The binder covers a mostly helical surface on a bacterial carrier domain-containing protein, where exposed methionine and leucine side chains lie among several acidic residues and an arginine. It meets this patch with its own helices 3 and 4.

Target sequence: MDKGEIAAVVRRELQRIAPEADIEALDPDGDVREELDIDSMDLLRFVTALDAELGVSVPESDYRRIATVRGCTDYLAEKLAQRAAQRAAQGRR

Starting binder, an 82-residue minibinder: SLLSEKELKEKYERLKAGGYSNKDEVKELVKNIKAFFESVSSTGAEMVDEFLNNFDRFVKSPGFPEKIDALFILYIKRAKQQ

Predicted complex (target, then binder):
Amino acid sequence: MDKGEIAAVVRRELQRIAPEADIEALDPDGDVREELDIDSMDLLRFVTALDAELGVSVPESDYRRIATVRGCTDYLAEKLAQRAAQRAAQGRR
Amino acid sequence: SLLSEKELKEKYERLKAGGYSNKDEVKELVKNIKAFFESVSSTGAEMVDEFLNNFDRFVKSPGFPEKIDALFILYIKRAKQQ
């Protein structure tokens, strides 16, 4: 899954949290909570949806790393790559 | 006294089936979840505390049921990690 596909997932799930927002116009380096005026429980809804779709559990201590679309995309790409490398190493046994 | 994971799950399922209409019981569910996070995640405890401090406003807000669902899902994940 490339970063373009991951970013599309991130934007789609943000659109569900903020259905009236123009997510396509959202600055990828802009703070999502401030730009979308969403609360901490909306952020929790978002994180829960990412786990359900991508299988990546974001611990609360990492929430600062997913504050922007770009940051979230990079974070998810890193975690998915780590998982793929781990599965490849186990499968070579 | 705090409810066990089993008791919290049973309470959550009953409240969900009732459409979260009993706001006092929903608030008590959230208080129990906050108490759990106080022991395992200071960030989680702060998030839940913010929700409790604004509960009367949030109960009327769009997406209130989805917020409760997401919070309970997080609770179960963290409880199973303990």

All structures and binding effects here are computed, so experiments could tell a different story. Mutations are always in the binder, and each candidate is compared with its parent, the best design up to that point.

## Candidate 1: position 47

M47->Q is predicted to bind more weakly. From helix 3, the methionine lies against target S40, M41, L44 and Y63. Glutamine hydrogen-bonds to target E60 but gives up M41 and L44, while binder R78 loses its salt bridge to E60. The new polar contact apparently cannot repay those losses.

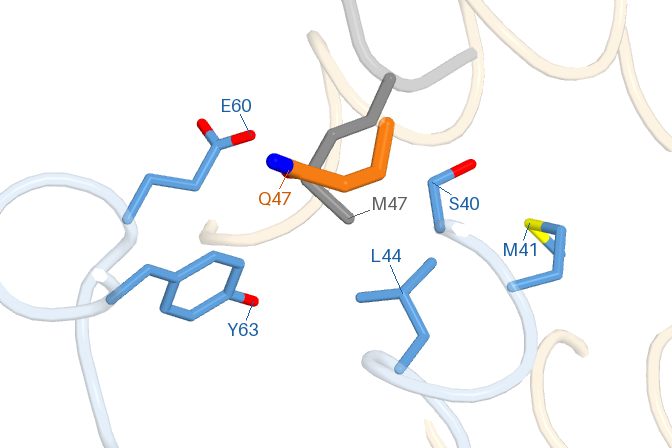
M47->Q, with the old side chain in gray, the new one in orange and target S40, M41, L44, E60 and Y63 in blue. Each close-up shows one of several predicted models, with close polar atoms joined by dashes; the discussion ignores those that don't recur across predictions.

## Candidate 2: position 50

The calculation disfavors E50->Y. This helix 3 glutamate hydrogen-bonds to target S40, whereas tyrosine only grazes target D39, S40 and M41. The ring probably finds too little surface to compensate for the lost bond.

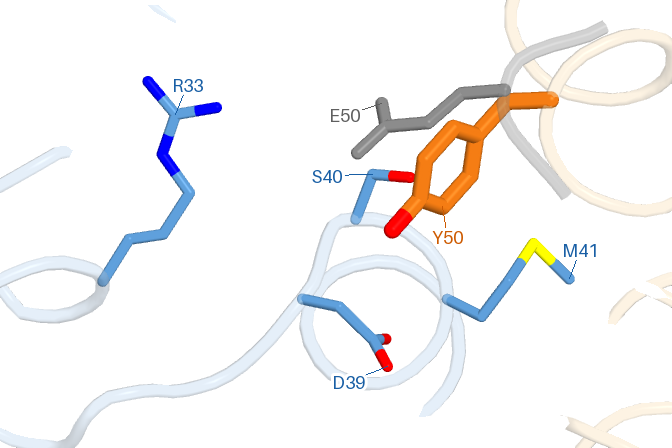
E50->Y beside target R33, D39, S40 and M41.

## Candidate 3: positions 63 and 67

G63->E + K67->H is strongly disfavored. In the parent's helix 4, G63 just brushes target R45, while K67 forms salt bridges with target D39 and D42 and rests against M41 and R45. The mutant cannot be placed reliably, so its contacts are unknown. Removing a positive charge and adding a negative one near the aspartates is a plausible cause, though the mutations are not separated.

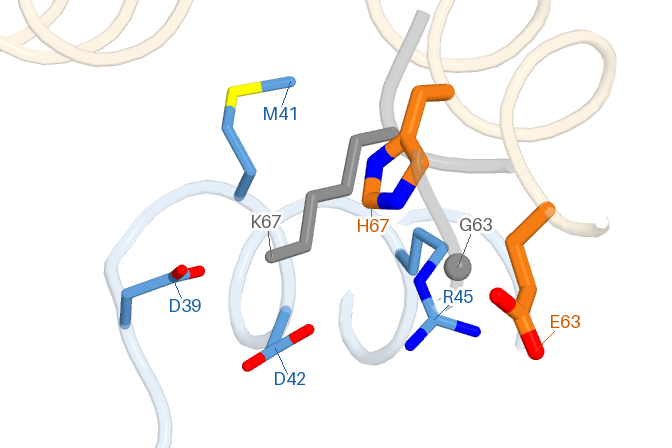
G63->E + K67->H with target D39, M41, D42 and R45.

## Candidate 4: position 44

With G44->M, the design is predicted to bind much more tightly and becomes the parent. Glycine on helix 3 hardly reaches target E60, but methionine lies against both target L44 and E60, probably filling empty space beside the leucine. Binder S41 and K77 also gain hydrogen bonds to target E60 and S57, respectively. Some packing is lost, including that of binder M47 with target M41.

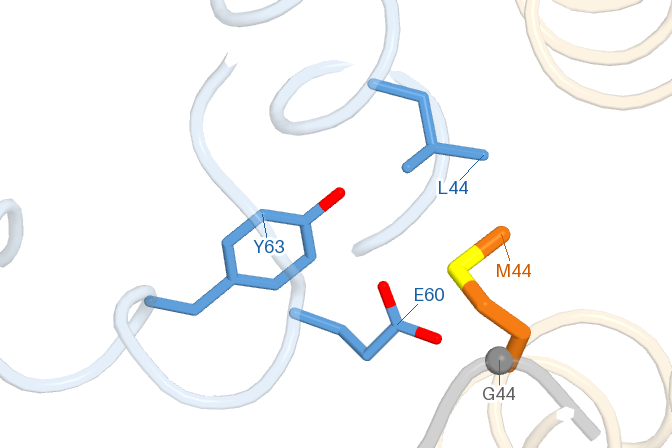
G44->M near target L44, E60 and Y63.

## Candidate 5: position 58

F58->Q is favored by the calculation and carried forward. Phenylalanine on helix 3 sets a nonpolar ring against target D39, and glutamine replaces that contact with a hydrogen bond. An amide donor is likely the better partner for a carboxylate.

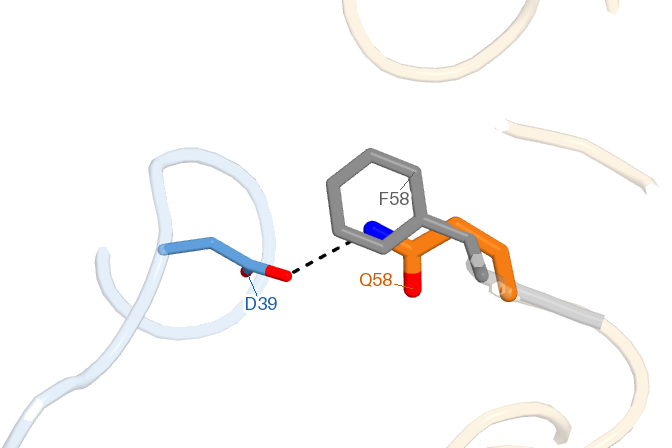
F58->Q and target D39.

## Candidate 6: position 70

Predicted binding is far weaker with A70->E. The alanine on helix 4 sits against target L44 and R45, and the mutant yields no dependable bound arrangement. Although the arginine might seem to invite an acid, glutamate may simply be too large here, and it would also bring charge next to the leucine.

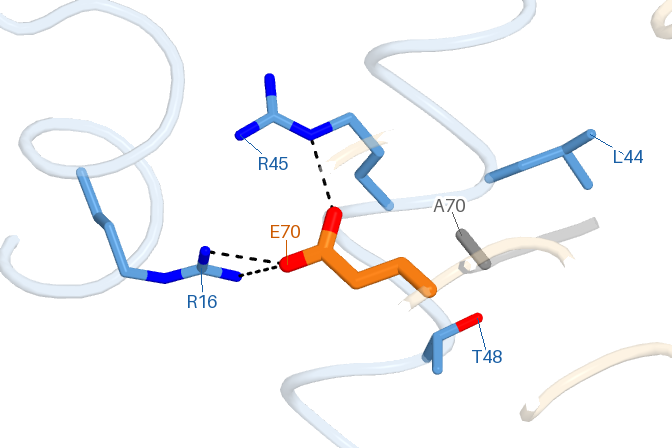
A70->E with target R16, L44, R45 and T48.

## Candidate 7: position 61

S61->K leaves predicted binding about the same, so the parent stays. The loop serine has no consistent target contact, while lysine forms a salt bridge with target D39. The cost of ordering and desolvating a flexible side chain may cancel the attraction.

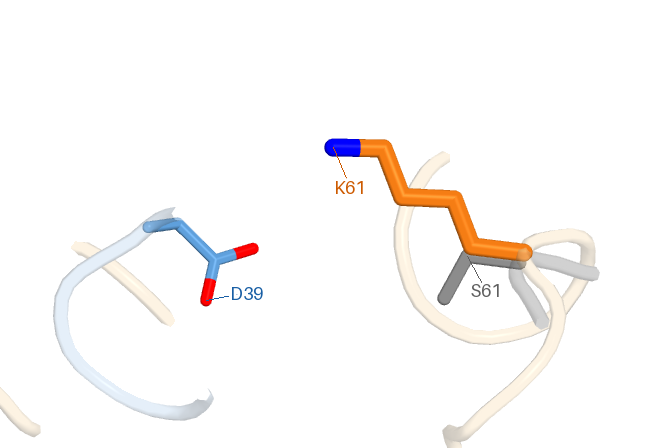
S61->K and target D39.

## Candidate 8: position 67

K67->R is predicted to bind more weakly. Arginine keeps the salt bridges to target D39 and D42, but brings its charge close to target R45. Binder Q58 also loses its hydrogen bond to target D39, and binder A70 its contact with target L44. Positive charge alone seems insufficient: the broader guanidinium group probably fits less well.

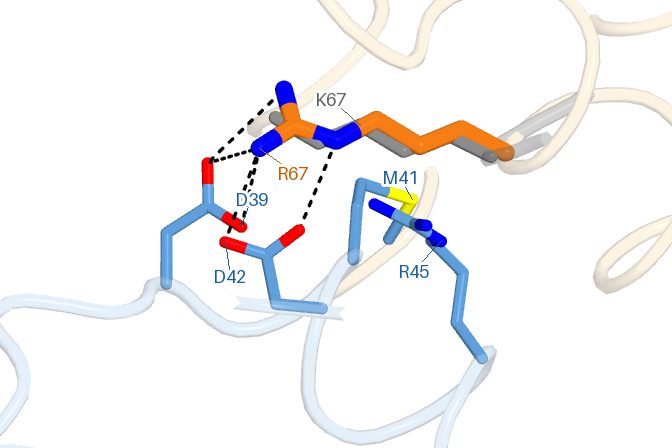
K67->R among target D39, M41, D42 and R45.

## Candidate 9: positions 63 and 74

The calculation favors G63->S + L74->V, and both mutations enter the parent. Serine only skims target D42 and R45, and valine on helix 4 keeps leucine's contact with target L44. The gains appear elsewhere: binder L71 settles against target M41 and L44, and binder E50 adds a hydrogen bond to the backbone of target S40, although binder K67 leaves target R45. The helices may seat better, but neither mutation can be credited alone.

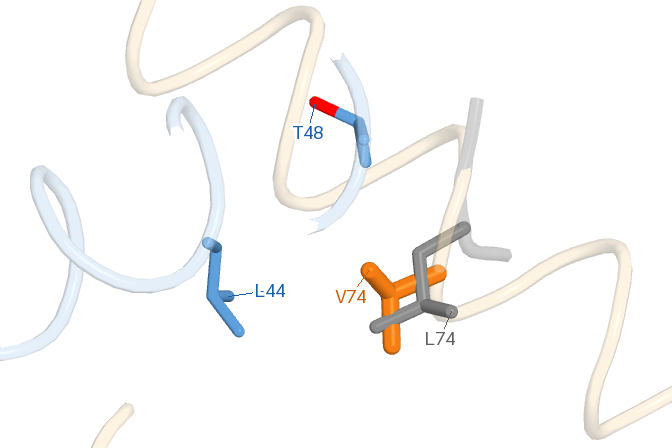
L74->V with target L44 and T48.

## Candidate 10: position 73

I73->V makes no clear difference to the prediction and is not kept. Either side chain reaches target T48 from helix 4, suggesting that isoleucine's extra carbon contributes little.

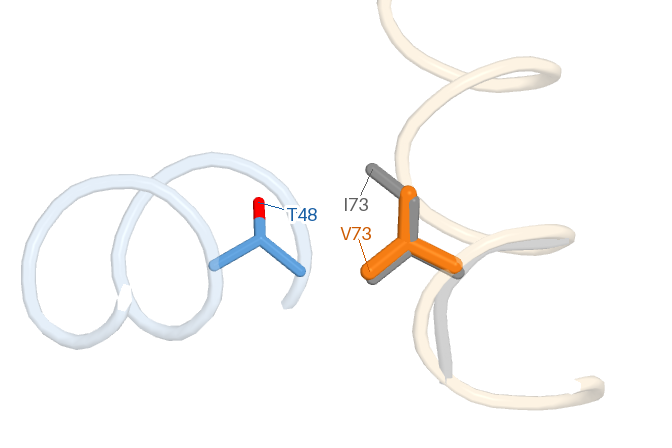
I73->V beside target T48.

## Candidate 11: positions 66 and 74

E66->D + V74->M comes out about level in the calculation, leaving the parent in place. Aspartate keeps glutamate's contact with target R45 and adds a salt bridge to it, while methionine reaches target T48 as well as L44. However, binder L71 loses target L44. These changes may offset one another, or each may be small.

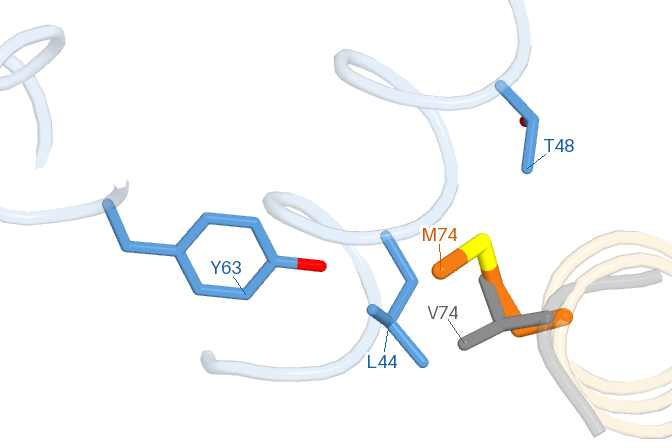
V74->M with target L44, T48 and Y63.

## Candidate 12: positions 47 and 77

Weaker binding is predicted for M47->H + K77->E. Histidine hydrogen-bonds to target S40 but lacks methionine's contacts with target L44 and Y63. On helix 4, the charge reversal turns a salt bridge with target D51 into a close approach of like charges. Either change could account for the result.

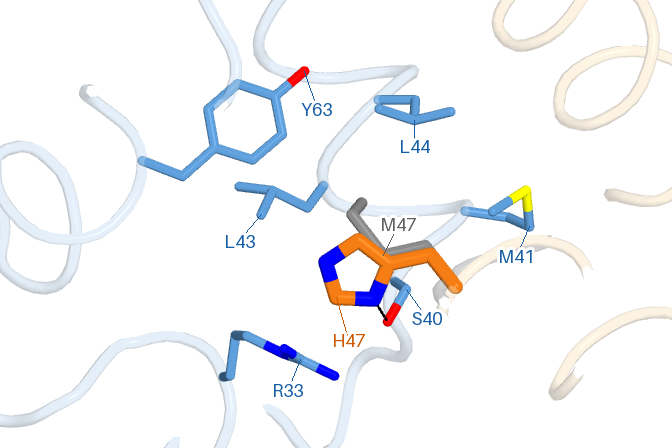
M47->H amid target R33, S40, M41, L43, L44 and Y63.

## Candidate 13: position 43

The calculation is essentially indifferent to T43->H, which is not adopted. Threonine on helix 3 rests against target E60, whereas histidine makes only glancing contact with target E60 and Y63. Binder E50 also loses its bond to the backbone of target S40. The contacts do not explain why these losses cost so little.

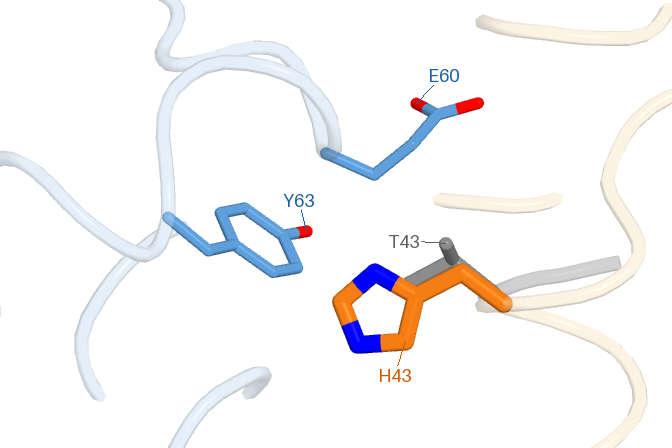
T43->H near target E60 and Y63.

## Candidate 14: positions 43 and 67

T43->K + K67->H is disfavored by the calculation. Lysine at 43 touches target E60, as threonine does, without forming a salt bridge. Histidine at 67 hydrogen-bonds to target D42 and contacts M41 and R45, but the salt bridges to D39 and D42 are gone. Binder L71 and V74 lose packing too. The mostly neutral histidine is the likelier cause, although it is not tested alone.

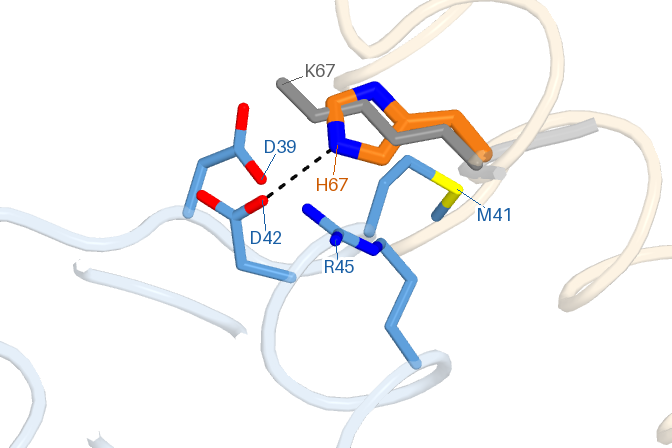
K67->H with target D39, M41, D42 and R45.

## Candidate 15: position 44

M44->F is predicted to bind about as tightly as the parent, which keeps its methionine. The ring preserves the contacts with target L44 and E60 and adds Y63, while binder L71 loses target L44. This site seems to need hydrophobic bulk more than one exact shape.

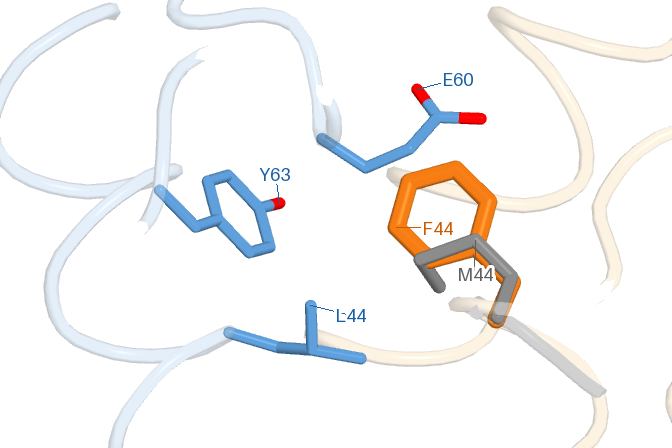
M44->F beside target L44, E60 and Y63.

## Candidate 16: position 70

The calculation heavily disfavors A70->M. Methionine touches target M41 in addition to L44 and R45, and binder E66 gains a salt bridge to that arginine. Yet binder L71 loses target M41 and L44, and binder I73 loses target T48. The longer side chain probably props helix 4 away from the surface. Since glutamate also fares badly here, size is the likely common problem.

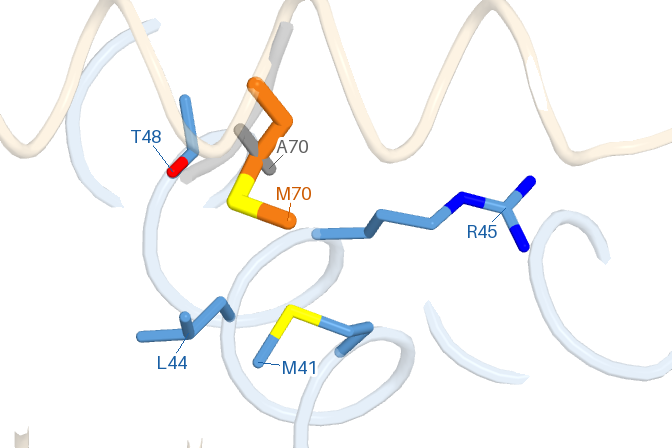
A70->M with target M41, L44, R45 and T48.

## Candidate 17: positions 47 and 50

M47->E + E50->H is predicted to bind more weakly. Glutamate at 47 hydrogen-bonds to target S40 but abandons L44 and Y63. Histidine at 50 has no lasting target contact, so E50's bonds to the side chain and backbone of target S40 disappear. Both losses echo earlier candidates, though their shares cannot be separated.

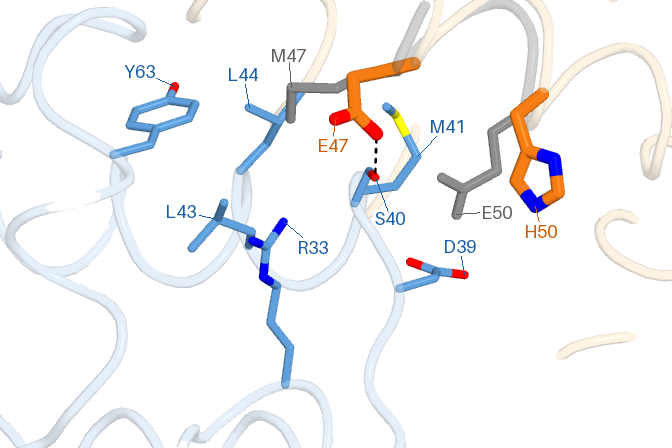
M47->E + E50->H with target R33, D39, S40, M41, L43, L44 and Y63.

## The resulting design and what the target wants

The best design overall is candidate 9, which carries G44->M + F58->Q + G63->S + L74->V. It is predicted to bind much more tightly than the start, and its interface is modelled with confidence.

Final sequence: SLLSEKELKEKYERLKAGGYSNKDEVKELVKNIKAFFESVSSTMAEMVDEFLNNFDRQVKSPSFPEKIDALFIVYIKRAKQQ

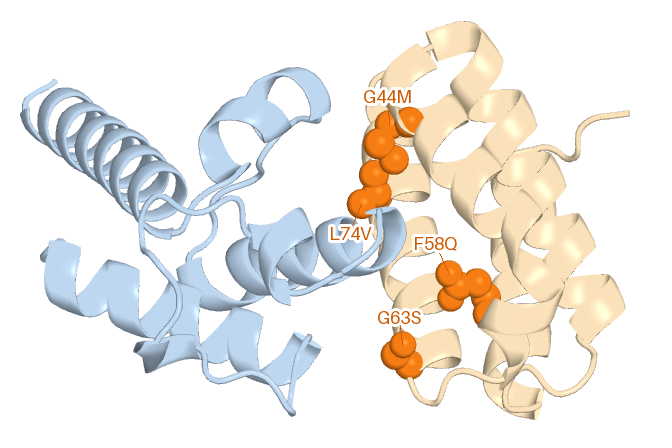
The whole final complex, with the target in pale blue, the binder in pale orange and side chains that differ from the start as orange spheres.

The predictions favor hydrophobic cover over target M41, L44 and Y63, supplied by binder M44, M47, F51, A70, L71 and V74. Size matters by position: 44 does well with a large side chain, methionine or phenylalanine, while 70 does far better with alanine than with either longer residue tried. Methionine is preferred at 47, and S63 with V74 is favored as a pair.

Around that core, the calculation favors polar partners matched to the target: binder K67 for target D39 and D42, binder Q58 for target D39, and binder E50 for target S40. Binder K77 and R78 complete the rim with salt bridges to target D51 and E60, respectively. Binder positions 43, 61 and 73 tolerate the single mutations tried.

The predictions argue against bulk at 70, polar replacements at 47, aromatic rings at 50, and arginine or histidine at 67. An acid facing target D51 is also suspect, though it appears only in a double mutation. On this surface, an added hydrogen bond or salt bridge is not expected to help when it costs packing around target L44.